The target is an aminotransferase class I/class II large domain-containing protein from Actinomycetes.

Target sequence: MDAGAVRAAADRVRASGRRPRALYVVPDFANPSGTSMPLSARHELLAAAVEQDLYVLEDNPYGLFARTAQRVPTLKRLDEHRRVVYLGSFAKTCFPGARVGYAIADQPVVAPDGSVTLLADQLSKIKSMTTVNTSPLAQAVVGGMLVTYGCRLRVLNEERIRRYRERLDALLAALGRCFGGDPGYVWNVPGGGFFLVLTVPFVADEAALTRSARDHGVLWTPMSYFYAGAGGDRQIRLSCSYLEVDEIDEGVRRLRGFTRDA

Starting nanobody, numbered sequentially along the chain: QVQLQESGGGLVQPGGSLRLSCAASGFTFSNSPMSWVRQAPGEGREWVSVILPSGTPLYYVDSVKGRFTIARDNVKNTLYLLMDSLKSDDTAVYYCAKLNMMILYSPPKYWGQGTQVTVSS

All complexes described here were modeled, so structures and binding outcomes alike are predictions rather than measurements.

## Candidate 1: position 31

Mutating Asn31 to Thr in CDR1 was predicted to be beneficial. The asparagine had no stable contact, whereas threonine grazed target Phe226 and Arg237. Elsewhere, binder Gln1 settled against target Pro96, binder Pro53 met target Tyr225, and binder Thr56 hydrogen-bonded to target Glu206, so the benefit may have been partly indirect. This became the running best.

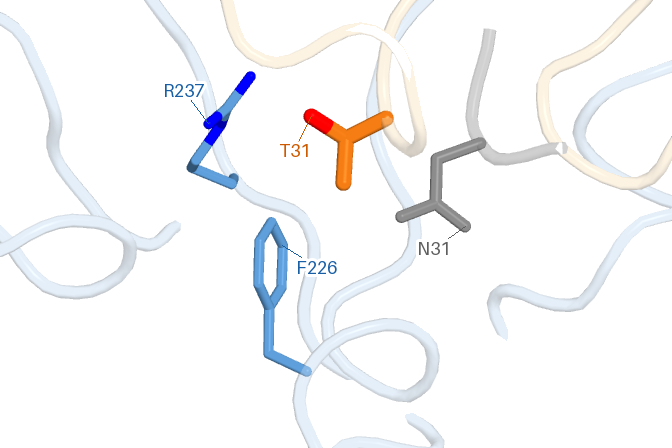
Asn31 to Thr near target Phe226 and Arg237, with the old side chain gray, the new one orange and target residues blue. In every panel, a dashed line is a polar contact in that particular model; the text follows the consensus of the predictions, so the two can differ.

## Candidate 2: position 102

Met102 to Gly, in CDR3, came out behind in the prediction. Methionine had nestled against target Leu243, Gly251 and Val252, and with glycine the binder could not be placed reliably. The mutation probably removed a hydrophobic anchor.

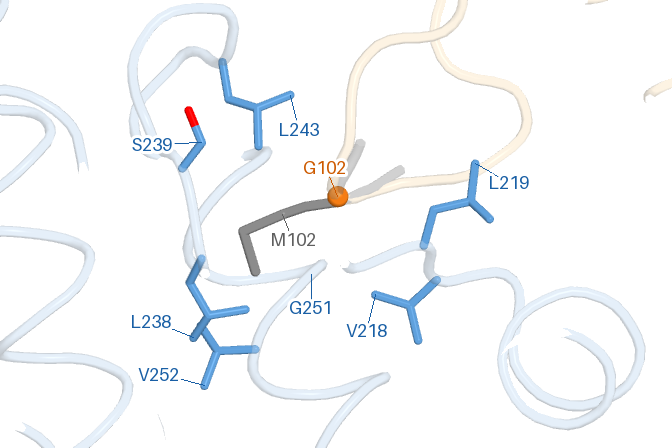
Met102 to Gly, with target Leu219, Leu243, Gly251 and Val252.

## Candidate 3: position 100

Asn100 to Ile scored far below the running best. Asparagine had rested on target Leu243, which might seem a good partner for isoleucine, yet no dependable pose emerged. That contact does not explain the loss.

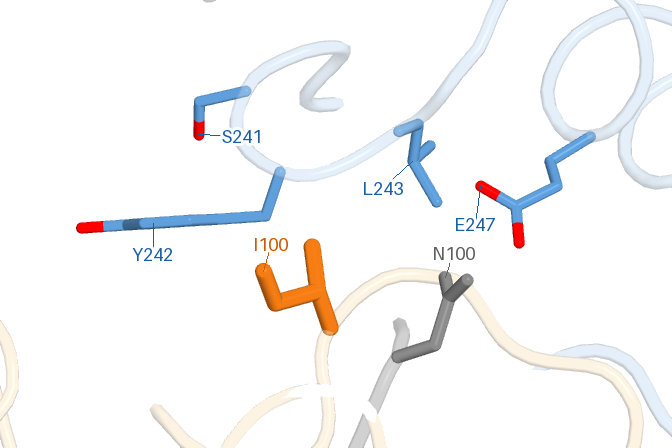
Asn100 to Ile, overlaid on the earlier pose, near target Tyr242, Leu243 and Glu247.

## Candidate 4: position 102

Met102 to Ile was predicted to be strongly deleterious. Methionine's fit against target Leu243, Gly251 and Val252 gave way to an uncertain pose. Hydrophobicity alone was apparently insufficient, and the site may need a long, unbranched side chain, which neither isoleucine nor glycine offers.

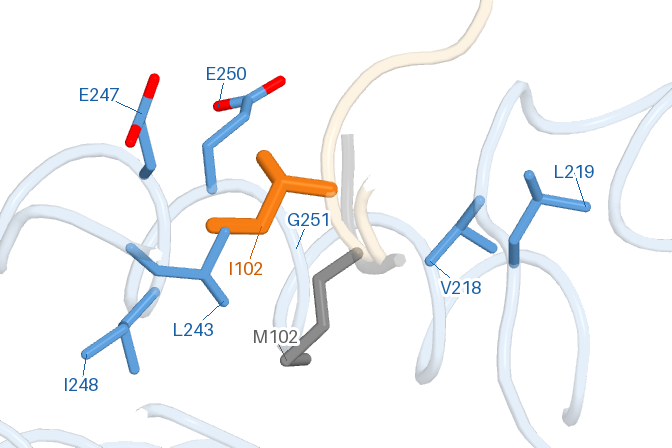
Met102 to Ile, with target Val218, Leu243, Ile248 and Gly251.

## Candidate 5: position 101

Met101 to Val was predicted to be neutral and was not kept. Methionine had packed against target Leu219 and Trp220, while valine only brushed them and target Leu243. The backbone hydrogen bond with target Leu219 passed from binder residue 101 to Met102, and other gains and losses along the interface may have balanced out.

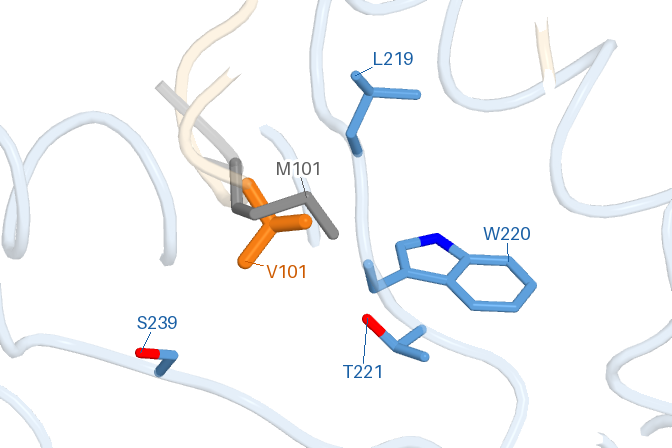
Met101 to Val beside target Leu219, Trp220, Thr221 and Ser239.

## Candidate 6: position 103

Ile103 to Leu came out ahead in the prediction and was carried forward. Both isomers lay against Glu247, Glu250 and Arg254 on a target helix, but the backbone hydrogen bond with target Leu219 moved from binder Met101 to Met102. Because the same switch accompanied the neutral Val101, it is a weak explanation. Leucine, branching farther from the backbone, may simply have fitted the helix surface better.

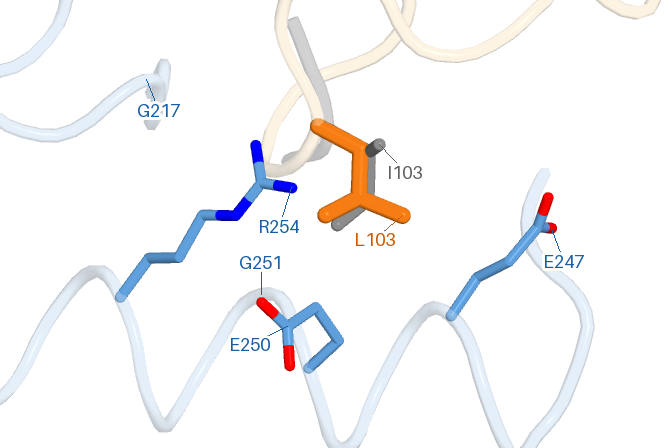
Ile103 to Leu alongside target Glu247, Glu250 and Arg254.

## Candidate 7: position 100

Asn100 to Asp was expected to hurt binding. Aspartate retained the contact with target Leu243, and binder Met101 regained its backbone bond to target Leu219, so no lost contact accounted for the result. A negative charge beside a hydrophobic residue may have been costly. Together with the isoleucine result, this suggested a preference for a polar but uncharged side chain.

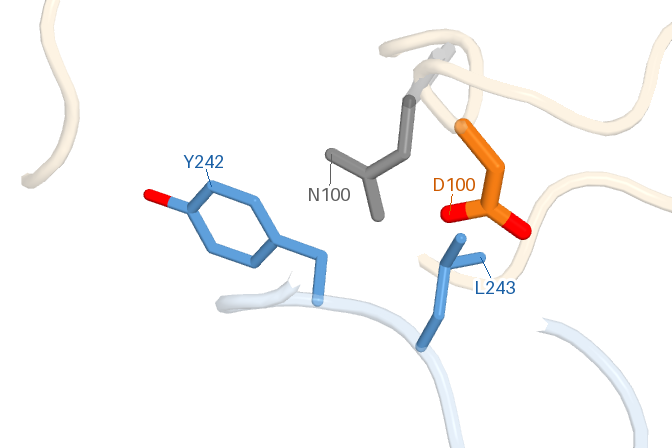
Asn100 to Asp next to target Tyr242 and Leu243.

## Candidate 8: positions 26 and 109

Gly26 to Glu together with Lys109 to Arg was superior by the score, and both entered the running best. Binder Glu26 formed a salt bridge with target Arg99, where glycine had made no lasting contact. Binder residue 109 gave up its salt bridge with target Glu247 and lay against target Tyr242, close to the like charge of target Arg167. Binder Leu52 also reached target Thr210, while binder Met102 left target Leu243. This comparison could not credit either mutation individually.

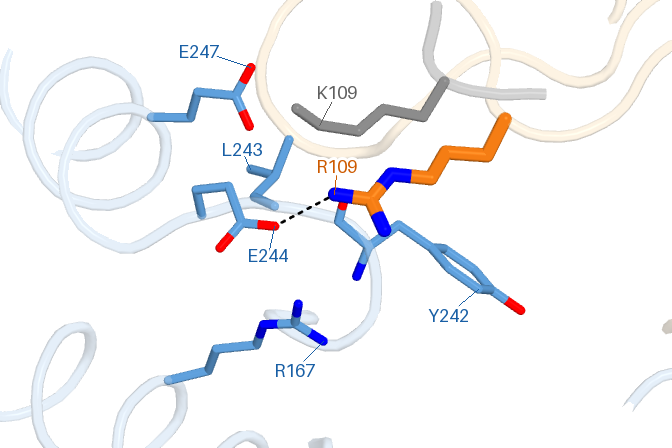
Lys109 to Arg among target Arg167, Tyr242 and Glu247.

## Candidate 9: positions 57 and 102

Combining Pro57 to Trp with Met102 to Ile came out far behind in the prediction, with no reliable pose. Proline had only skimmed target Arg214, whereas methionine had contacted target Leu171, Leu238, Ile248 and Gly251. Ile102 had already fared badly alone and could have been enough, leaving tryptophan's effect unknown.

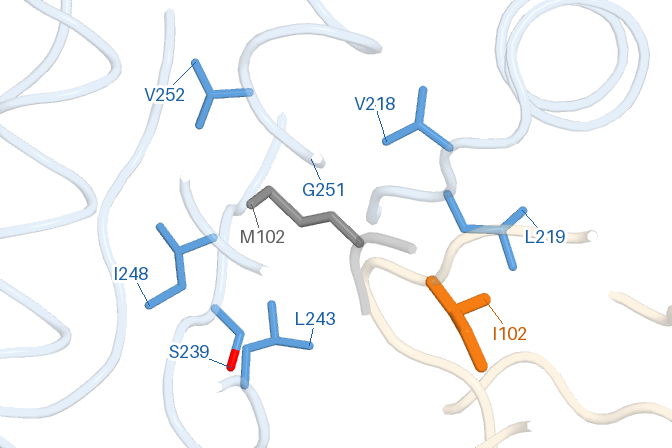
Met102 to Ile, with target Leu219, Ile248, Gly251 and Val252.

## Candidate 10: positions 26 and 31

Reverting Glu26 to Gly and Thr31 to Asn was predicted to be highly deleterious. Position 26 lost its salt bridge with target Arg99, and position 31 its packing against target Tyr225 and Phe226. Among other shifts, binder Pro53 also parted from target Tyr225. Neither restored residue held a contact, but their separate costs could not be told apart here.

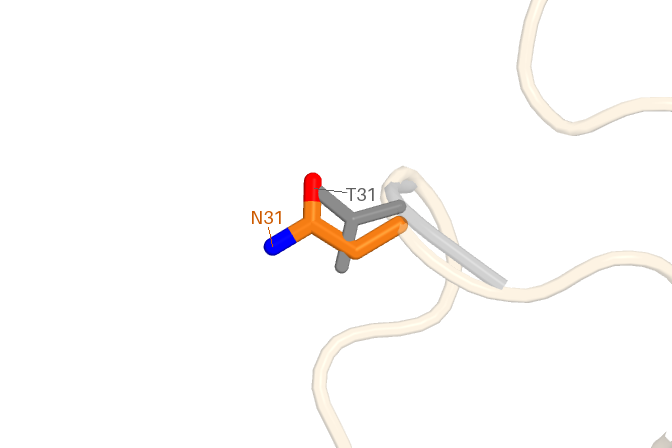
Thr31 to Asn, with the old binder overlaid on the new pose and no target residue near enough to draw.

## Candidate 11: position 101

Met101 to Asn was inferior by the score. Packing against target Leu219, Trp220 and Thr221 was exchanged for hydrogen bonds to target Ser239 and the backbone of target Ser241. Since valine had been tolerated, nonpolar character seemed worth more here than new polar bonds, which carry the cost of shedding water.

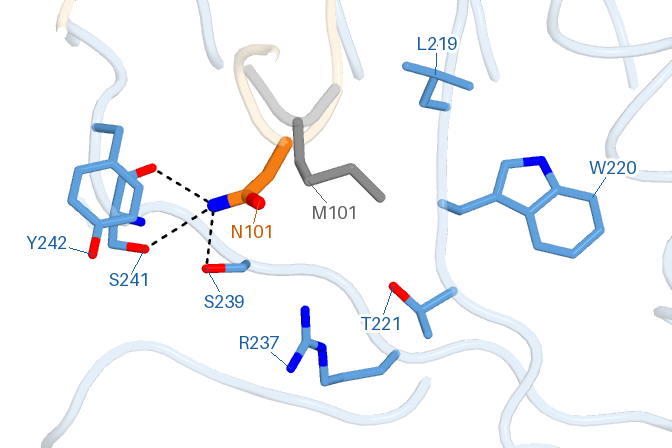
Met101 to Asn, with target Leu219, Trp220, Ser239 and Ser241.

## Candidate 12: positions 58 and 101

Leu58 to Asp plus Met101 to Gly scored far below the running best. Leucine had covered target Ala213 and Arg214, and methionine target Leu219, Trp220 and Thr221. Without them the binder found no convincing placement. Both mutations removed nonpolar surface, and either could have been responsible.

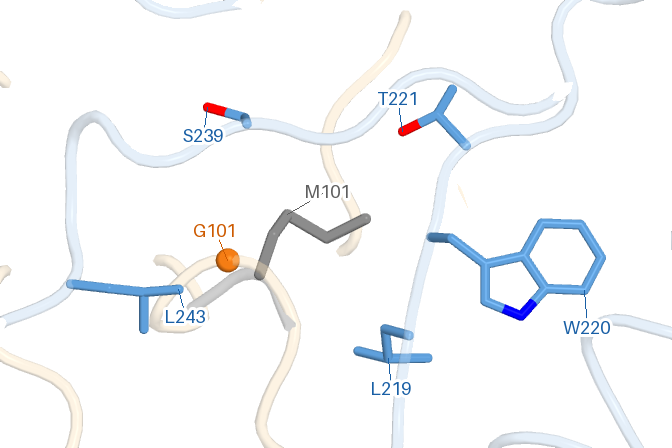
Met101 to Gly beside target Leu219, Trp220 and Thr221.

## Candidate 13: position 33

Pro33 to Trp, in CDR1, was expected to hurt considerably. Proline had sat on target Leu219, and tryptophan extended to target Leu209, Trp220 and Thr221 as well. However, binder Met101 lost target Leu219, binder Leu52 lost target Thr210, and binder Arg109 moved from target Tyr242 to Glu247. The bulky indole probably gained its contacts by disturbing the surrounding fit.

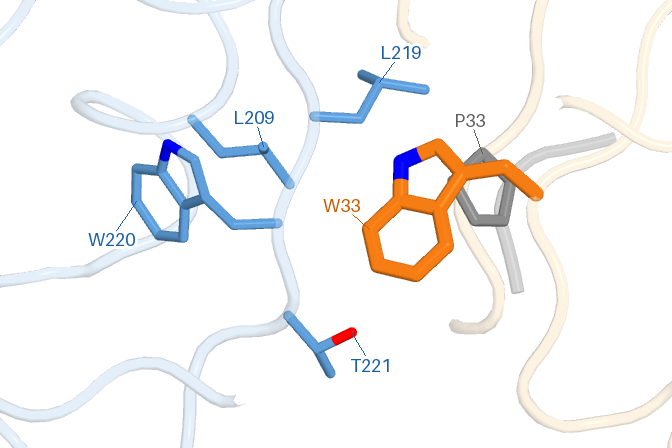
Pro33 to Trp against target Leu209, Leu219, Trp220 and Thr221.

## Candidate 14: position 54

Ser54 to Gly, in CDR2, scored above the running best and replaced it. Serine had hydrogen-bonded to target Glu206. Afterward, the backbone of binder Gly54, Gly55 and Thr56 engaged that carboxylate, joined by the Thr56 side chain. Removing the serine hydroxyl may have freed the glutamate to nest among the loop's amides.

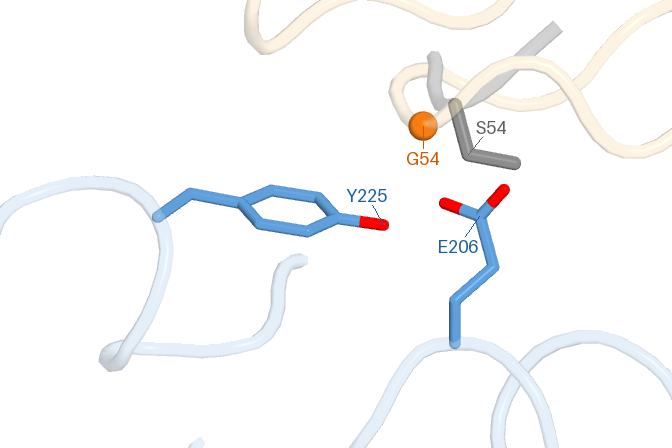
Ser54 to Gly near target Glu206 and Tyr225.

## Candidate 15: position 54

Gly54 to Arg came out about level in the prediction, so glycine stayed. Arginine preserved the backbone bond to target Glu206, packed against target Glu206 and Tyr225, and hydrogen-bonded to the latter's backbone. Tolerance of so large a residue suggested that the backbone interaction mattered more than glycine's size or flexibility.

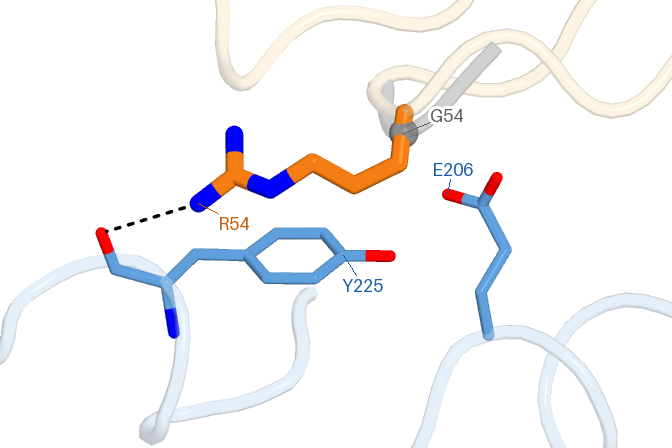
Gly54 to Arg near target Glu206 and Tyr225.

## Candidate 16: positions 54 and 102

Gly54 to Ser with Met102 to Ile was markedly inferior by the score. Glycine had bonded to target Glu206, and methionine had lain against target Val218, Gly251 and Val252, but the new pose was too uncertain to interpret. Both incoming residues had been disfavored in earlier single comparisons, isoleucine strongly so.

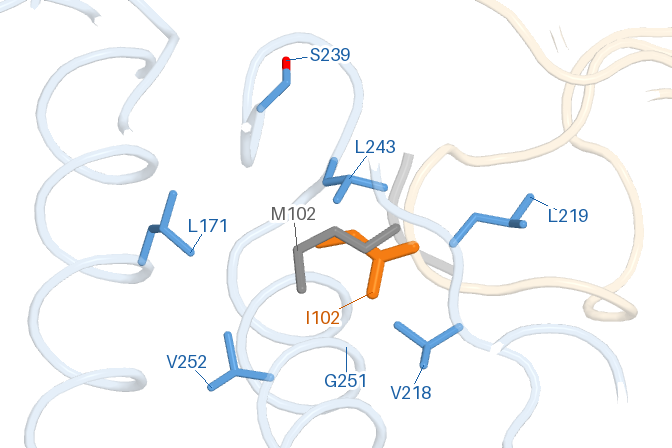
Met102 to Ile, with target Val218, Leu219, Gly251 and Val252.

## Candidate 17: position 26

Glu26 to Gly alone was predicted to be neutral, and glutamate was retained. The salt bridge with target Arg99 disappeared, while binder Gln3 came to rest on that arginine. The bridge thus looked dispensable. This pointed toward position 31 in candidate 10 and perhaps Arg109 in candidate 8, although the background sequences differed.

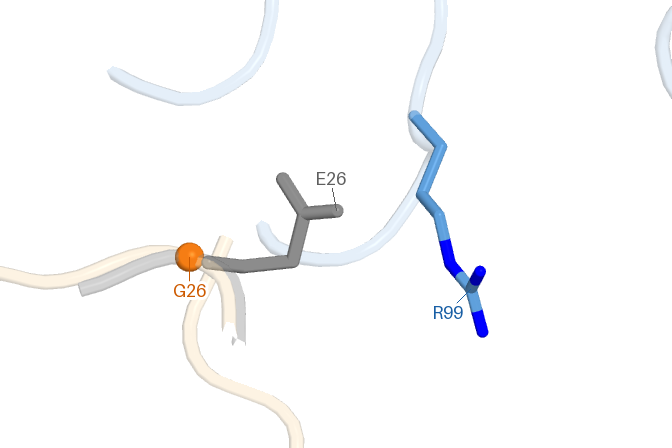
Glu26 to Gly beside target Arg99.

## The resulting design

Candidate 14 was the overall best and came out far ahead of the start in the prediction, with a confidently modeled interface. It carried Gly26 to Glu, Asn31 to Thr, Ser54 to Gly, Ile103 to Leu and Lys109 to Arg.

Final sequence: QVQLQESGGGLVQPGGSLRLSCAASEFTFSTSPMSWVRQAPGEGREWVSVILPGGTPLYYVDSVKGRFTIARDNVKNTLYLLMDSLKSDDTAVYYCAKLNMMLLYSPPRYWGQGTQVTVSS

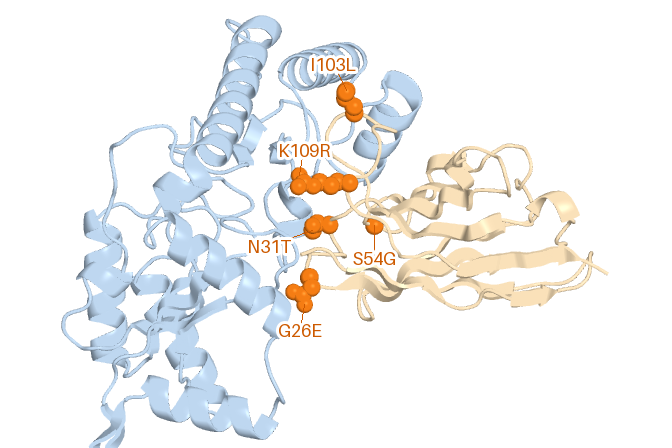
The final complex, with the target pale blue, the binder pale orange and side chains that differ from the start as orange spheres.

## What this target wants

The predictions favored a hydrophobic CDR3 laid along target Gly217 to Trp220, with backbone hydrogen bonds from binder Met102 and Leu104. In the binder, they preferred methionine at 102, a nonpolar methionine or valine at 101, uncharged asparagine at 100, and leucine at 103 against the target helix bearing Glu247, Glu250 and Arg254.

Around that core, they favored binder Thr31 on target Tyr225 and Phe226, compact binder Pro33, and a CDR2 backbone bonded to target Glu206, with glycine or arginine at 54. Binder Leu52 and Leu58 covered the target helix from Glu206 to Arg214, and binder Arg109 and Tyr110 met target Tyr242, though none of these was tested alone. The salt bridge from binder Glu26 appeared optional.

The binder residues that the predictions disfavored were isoleucine or glycine at 102, isoleucine or aspartate at 100, asparagine at 101, serine at 54 and tryptophan at 33.